Mutating a minibinder against a BTB domain-containing protein

The target was a BTB domain-containing protein from Amniota.

Target sequence: MACVACPRVGDSPFSSDKHAHLILAQMNKMRCGHNFCDVQLQVGEEAFKVHRLVLAASSPYFAALFTGGMKESSKDVVQILGVEAGIFQMLLDFIYTGIFTFVCYSE

Starting binder sequence: GRRRRRRVIAKVKAGVPPQIFFSGFPGQPFLQGIFPSENLEELAENLRKLIELLKKSPEYKELAEALEEALKEVEEEISQ

This is the structural model for those sequences.
Amino acid sequence: MACVACPRVGDSPFSSDKHAHLILAQMNKMRCGHNFCDVQLQVGEEAFKVHRLVLAASSPYFAALFTGGMKESSKDVVQILGVEAGIFQMLLDFIYTGIFTFVCYSE
Amino acid sequence: GRRRRRRVIAKVKAGVPPQIFFSGFPGQPFLQGIFPSENLEELAENLRKLIELLKKSPEYKELAEALEEALKEVEEEISQ
């Protein structure tokens, strides 16, 4: 039976679900406060300040987007095409929280 | 009419059945990352758009499936 006294149990970058969620929650707080954001994503008329690392870790699409833009991919603004800003905001919030939460009204 | 607007809250994450509350009681607290829709039809349409986007990336397969389950529940509620 493997002992879990070592902080790096199983050599997984996700050694604990609670720990990963706590780290992500802190990154989301940083996003909301615009702390450490290193890129702005332009989607139609809307702009979103985010962290390249968080998006790249969440999706090969963003990983390729940020590396496929040459050295100037370190520039402040990247254009996102083919998606409505509202839908993109939903995806962005999921990336930073792990949950989609929808609210509407019904009869 | 007799229309009473009920707050519907749906929570969806990969690998678990969606949790949808078709509550007529407005006591639920605000949740981070809320995506408002005017009605169930608009919610269904937003779910469809999101599912289409996610299906372009294989790593989101389980999440897209969870959203499809939520969409099915919403569509059933619309058609009752």

All structures, and every verdict on whether a mutation helped, harmed or preserved binding, were computed rather than measured.

The first variant put tryptophan in place of both Ala10 and Leu50 of the binder. Relative to the starting design, this was predicted to strongly disfavor complex formation. Ala10 had paired its backbone with target Phe102, while Leu50, on the first helix, had rested against target Ile87, Phe100 and Phe102. The variant could not be placed reliably on the target, perhaps because one or both large rings did not fit. The starting design remained the parent sequence, the best so far and the basis for the next variant.

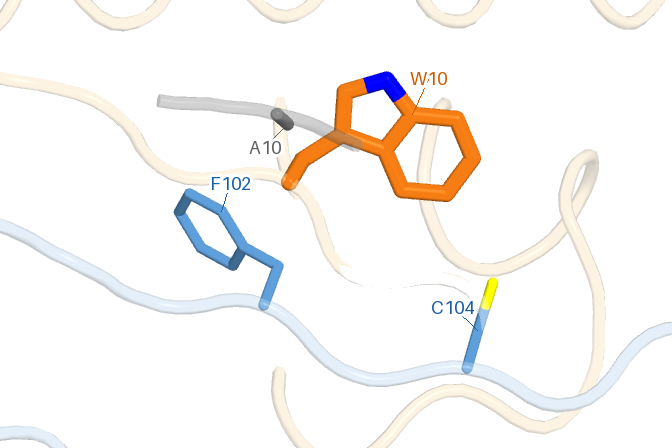
Tryptophan (orange) in place of binder Ala10 (gray), with target Phe102 and Cys104 (blue). These views use one predicted model apiece and draw its polar contacts as dashes; only those that persist from model to model count as bonds in the text.

Next came valine in place of Ala10, arginine in place of Lys13, alanine in place of Ser37 and aspartate in place of Ser57. Predicted affinity was higher than that of the parent sequence. Binder Val10 kept its backbone hydrogen bond and packing with target Phe102, while supplying a branched side chain of the kind strands favor. Arg13 still lay against target Ile99, and Ala37 retained the backbone bond to target Val103. Asp57 gained a hydrogen bond to target Ser59 as binder Glu59 lost its own, and binder Lys11 and Val12 added packing along target Ile99 to Thr101. No single mutation could be credited, and all four were carried forward.

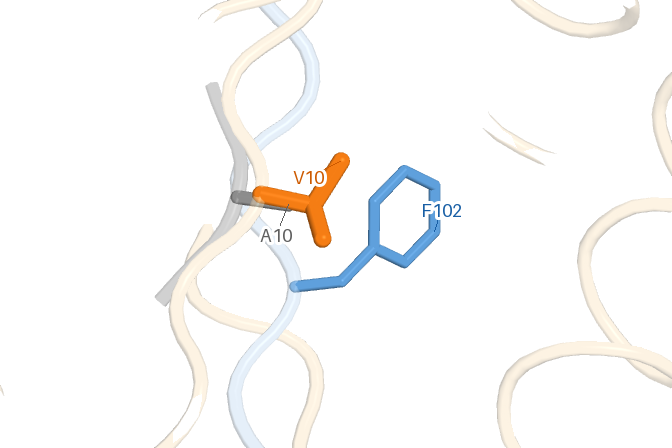
Valine in place of binder Ala10, with target Phe102.

Once valine was introduced in place of both Glu59 and Leu67, the modelled interaction persisted essentially unaltered. Binder Val59 touched target Ser59 as well as Pro60, whereas the shorter Val67 kept target Phe100 but lost Phe102. Gains and losses elsewhere may also have balanced out, and neither mutation was kept.

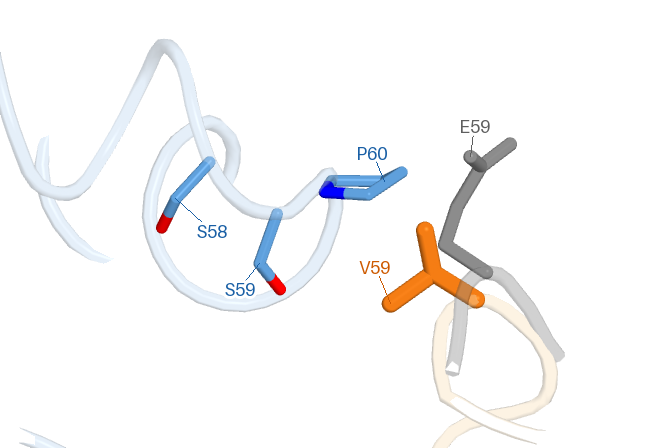
Valine in place of binder Glu59, with target Ser58, Ser59 and Pro60.

For the variant with glutamine in place of Val10 and asparagine in place of Leu53, computed binding was far weaker than that of the parent sequence. Binder Val10 had contacted target Phe102, and Leu53 target Val83 and Leu91. No dependable complex emerged, plausibly because polar amides are costly to bury against such hydrophobic residues. The pair was discarded.

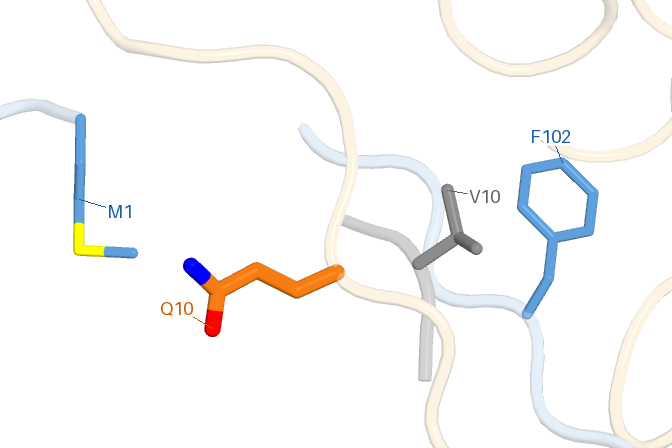
Glutamine in place of binder Val10, overlaid on the earlier design's pose, with target Met1 and Phe102.

The variant with isoleucine in place of Lys11 was expected to bind more tightly than the parent sequence. The lysine had leaned on target Ile99 and Thr101, yet the isoleucine only grazed these and Phe100, so contacts did not explain the gain. Isoleucine's preference for strands may have steadied this part of the binder. The mutation was retained.

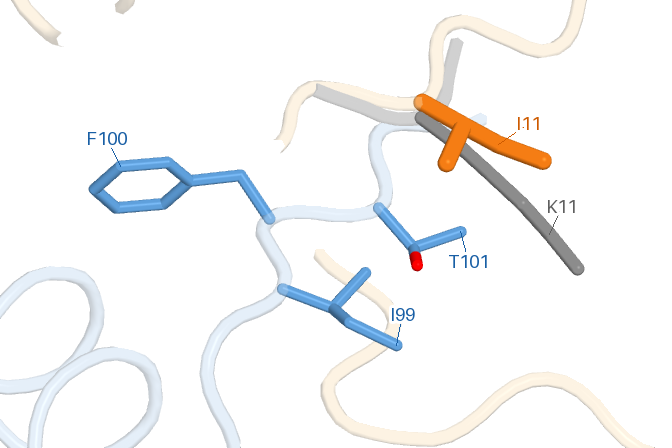
Isoleucine in place of binder Lys11, with target Ile99, Phe100 and Thr101.

Glutamine in place of Ala14, together with alanine in place of Leu50, was predicted to greatly disfavor complex formation and was rejected. Binder Ala14, in a loop, had made no consistent target contact, but Leu50 had nestled among target Ile87, Met90, Phe100 and Phe102. The variant had no trustworthy bound arrangement. A hollow left by the missing leucine seemed the likelier cause, although the mutations were not tested apart.

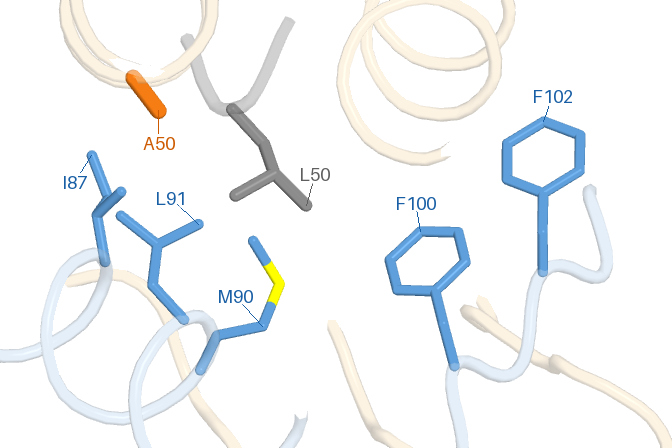
Alanine in place of binder Leu50, with target Ile87, Met90, Leu91, Phe100 and Phe102.

With leucine in place of Arg7 and phenylalanine in place of Leu63, predicted affinity was much lower. On the binder's strand, Leu7 held on to target Tyr105 but lost Val103. On its second helix, Phe63 kept target Phe94 but lost Phe100. Either loss could have mattered, and the parent sequence stood.

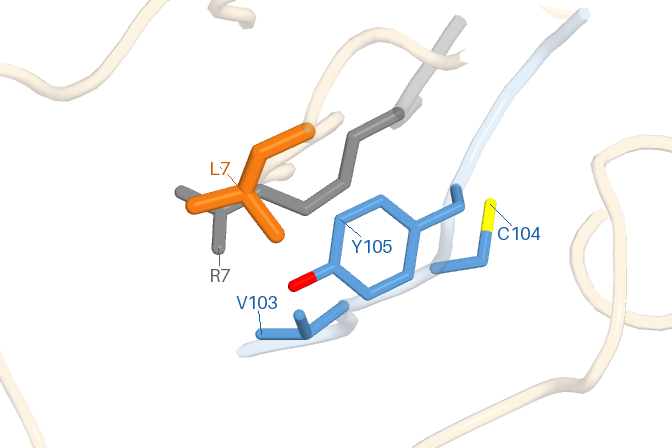
Leucine in place of binder Arg7, with target Val103, Cys104 and Tyr105.

After lysine was put in place of Arg3 and alanine in place of Pro36, the computed interaction stayed about the same. Both binder loop positions were peripheral: Lys3 brushed target Glu107, where arginine had lacked a stable contact, and Ala36 skimmed target Val103 as proline had. Neither was adopted.

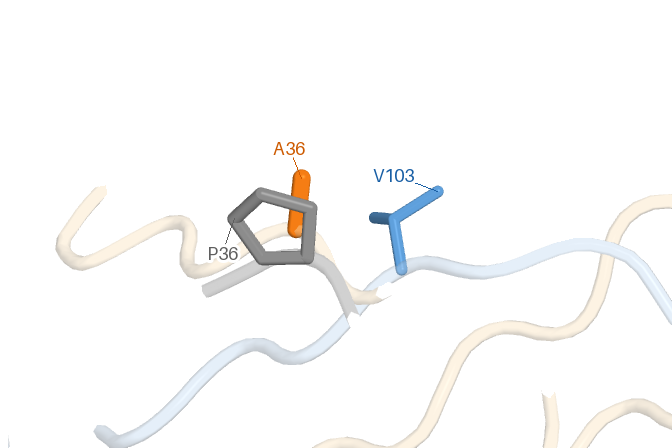
Alanine in place of binder Pro36, with target Val103.

Proline in place of Gly33 was assessed next, and predicted binding was on par with that of the parent sequence. The glycine had hardly reached target Asp93 and Thr101, while the proline ring settled against target Asp93 and Thr97. Closer contact brought no evident benefit, so the parent sequence kept its glycine.

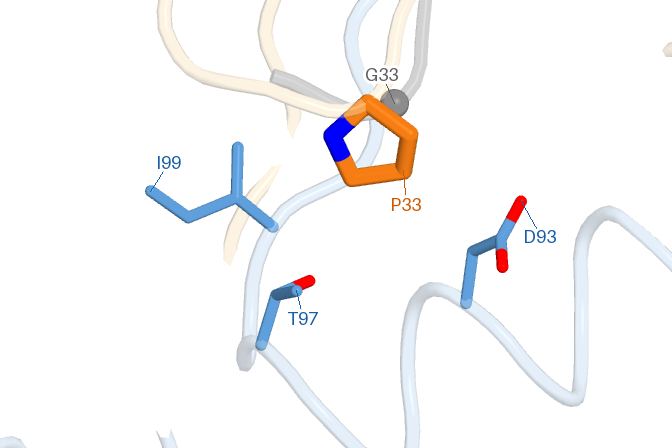
Proline in place of binder Gly33, with target Asp93, Thr97 and Ile99.

The variant with leucine in place of Gly27 was expected to bind less tightly and was dropped. This loop position went from no lasting target contact to a faint one with Val103, and binder Arg5 lost its packing against target Glu107. The loop may have needed glycine's backbone freedom.

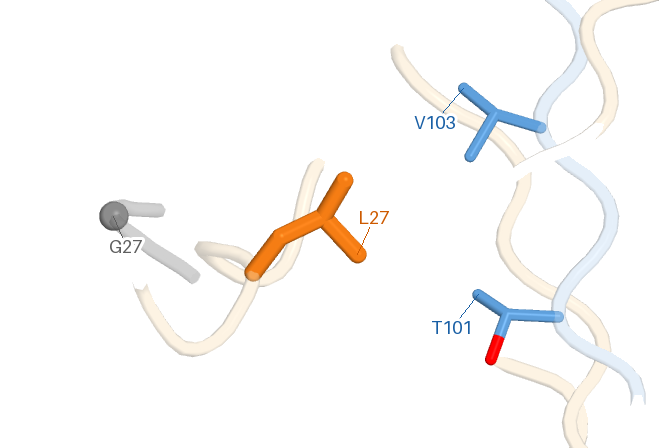
Leucine in place of binder Gly27, with the old binder overlaid on the new pose beside target Thr101 and Val103.

Relative to the parent sequence, phenylalanine in place of Val8 and methionine in place of Leu47 were predicted to disfavor complex formation. Binder Phe8 preserved the backbone bond and packing with target Cys104, and Met47 still met target Phe102. Despite some new contacts nearby, however, binder Phe35 lost target Asp93 and Phe102, suggesting that the new side chains disturbed their neighbors. Both were left behind.

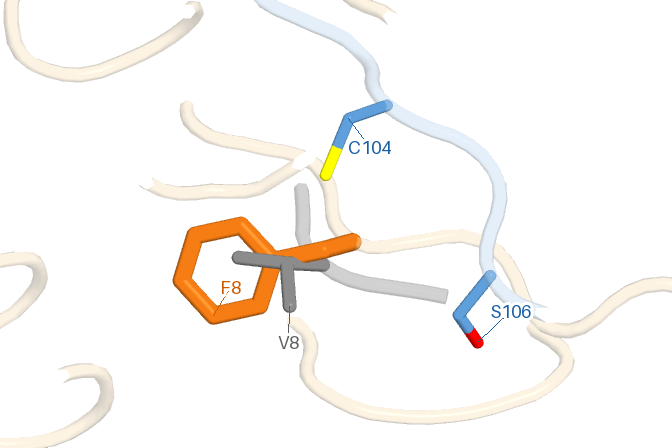
Phenylalanine in place of binder Val8, with target Cys104 and Ser106.

With valine in place of Ile9 and histidine in place of Phe35, modelled affinity was higher. Binder Val9 sat against target Val103, which isoleucine had scarcely touched. His35 maintained phenylalanine's packing with target Gln89, Met90, Asp93 and Phe102 and its backbone bonds to Thr101 and Val103, and added a hydrogen bond to Asp93. A polar ring may suit this partly polar patch, though Val9 could also have contributed. Both entered the parent sequence.

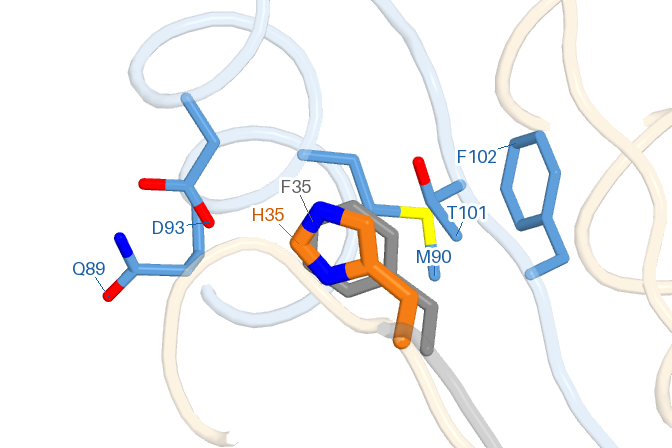
Histidine in place of binder Phe35, with target Gln89, Met90, Asp93, Thr101 and Phe102.

Once glutamine stood in place of Ile34 and tyrosine in place of Glu38, the predicted interaction was little changed. Binder Gln34 lay against target Val103 as isoleucine had, and Tyr38 stayed at the fringe of target Cys104 and Tyr105. These loop positions seemed tolerant of different chemistry, and neither mutation was kept.

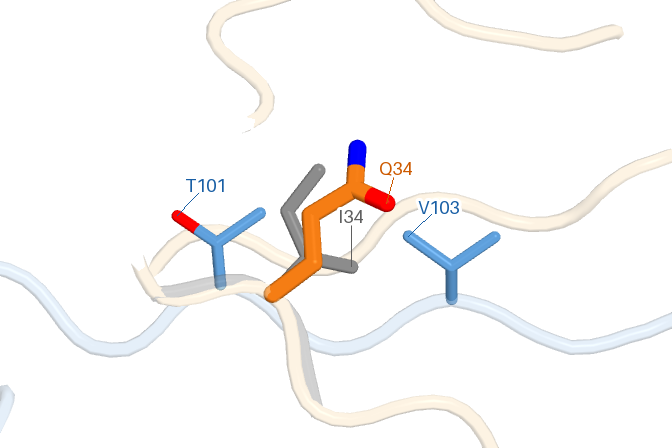
Glutamine in place of binder Ile34, with target Thr101 and Val103.

Another variant combined leucine in place of Glu38, threonine in place of Leu43, tyrosine in place of Leu47 and histidine in place of Leu63. Its computed binding was far weaker, and it was discarded. Binder Leu43 and Leu47 had both covered target Phe102, and Leu63 had covered target Phe94 and Phe100, while Glu38 had been marginal. No credible complex was found. More polar side chains probably spoiled the helices' hydrophobic face, but no one mutation could be blamed.

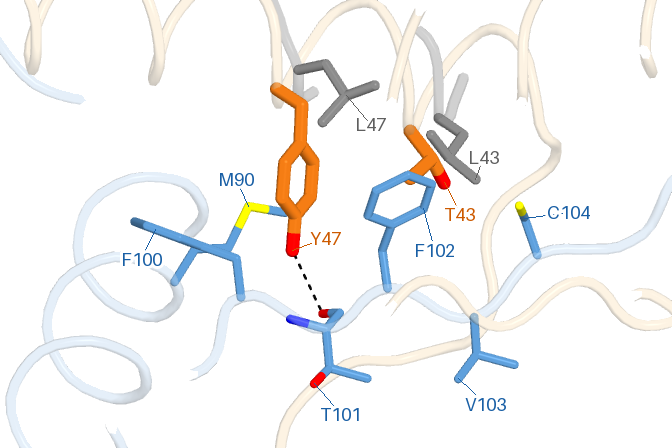
Tyrosine in place of binder Leu47 and threonine in place of Leu43, with target Met90 and Phe100 through Cys104.

The variant with phenylalanine in place of Arg6 and tryptophan in place of Leu63 was expected to bind less tightly. Binder Trp63 retained contact with target Phe94 and Phe100, but Phe6 traded a backbone bond to target Ser106 for packing against Val103 and Tyr105. Binder Arg5 and Arg7 now paired with target Ser106 and Cys104, respectively, suggesting that the strand had slipped into a less favorable alignment. The parent sequence was unchanged.

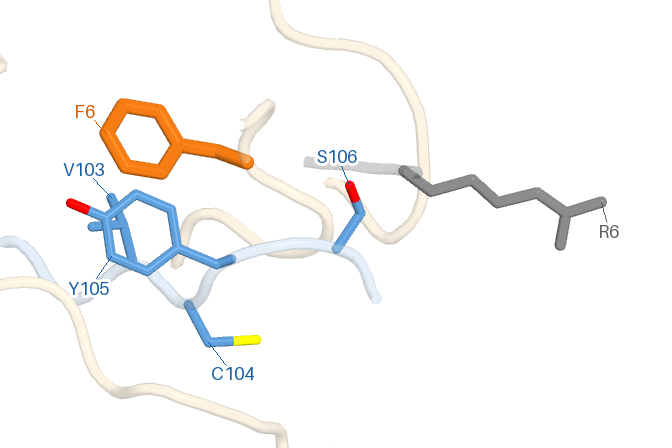
Phenylalanine in place of binder Arg6, with the old binder overlaid on the new pose beside target Val103 through Ser106.

Proline in place of both Leu31 and Gly33 was predicted to favor complex formation. Binder Leu31 had made no persistent contact, whereas Pro31 rested on target Ile99 and hydrogen-bonded through its backbone to target Thr101. Pro33 met target Asp93, and binder Phe30 gained target Val103. Proline restricts the backbone and may have held the loop against the target. Since Pro33 alone had been neutral in an earlier parent sequence, the gain probably required Pro31. Both were carried forward.

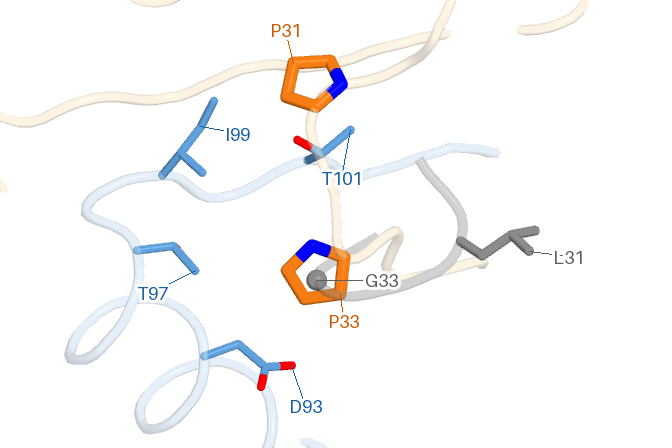
Proline in place of binder Gly33 and Leu31, with target Asp93, Thr97, Ile99 and Thr101.

With leucine in place of Pro31 and phenylalanine in place of His35, predicted affinity was lower, and the parent sequence was retained. Binder Leu31 lost the contacts with target Ile99 and Thr101. Phe35 kept the histidine's contacts, which no longer included a hydrogen bond to target Asp93, and added target Phe100. This again pointed toward position 31 without isolating it.

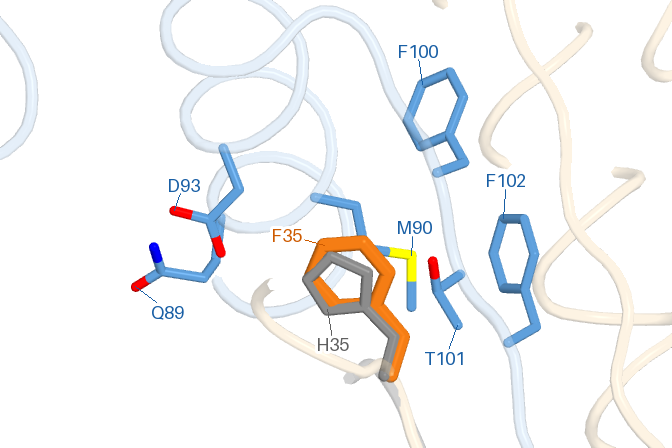
Phenylalanine in place of binder His35, with target Gln89, Met90, Asp93 and Phe100 through Phe102.

The best design overall therefore carried Val9, Val10, Ile11, Arg13, Pro31, Pro33, His35, Ala37 and Asp57. It was predicted to bind far better than the starting design, with a confidently modelled interface.

Final binder sequence: GRRRRRRVVVIVRAGVPPQIFFSGFPGQPFPQPIHPAENLEELAENLRKLIELLKKDPEYKELAEALEEALKEVEEEISQ

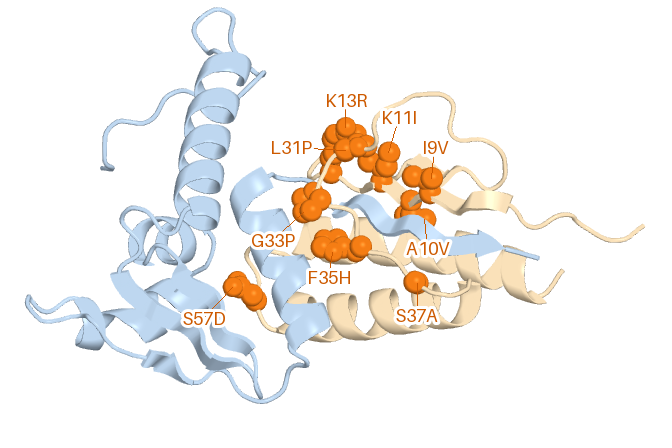
The whole final complex, with the target pale blue, the binder pale orange and side chains that differ from the start as orange spheres.

Against this target, the predictions favored a binder strand whose backbone at positions 6, 8, 10 and 12 paired with target Ser106, Cys104, Phe102 and Phe100. Valine or isoleucine suited binder positions 8 through 12, although only Ile11 showed a benefit on its own. They also favored leucines at binder positions 43, 47, 50, 53 and 63, covering the hydrophobic surface around target Phe100 and Phe102. In the binder's loops, the preferred combination had prolines at 31 and 33, a polar ring at 35 near target Asp93, backbone bonds from 35 and 37 to the target strand, and aspartate at 57 beside target Ser59.

The predictions argued against very bulky or polar residues at binder position 10, phenylalanine at 6 or 8, leucine at 7 or 27, and larger, smaller or more polar replacements for the central leucines. Apart from the one at position 27, these warnings came from combined mutations, so they applied most firmly to the combinations tried.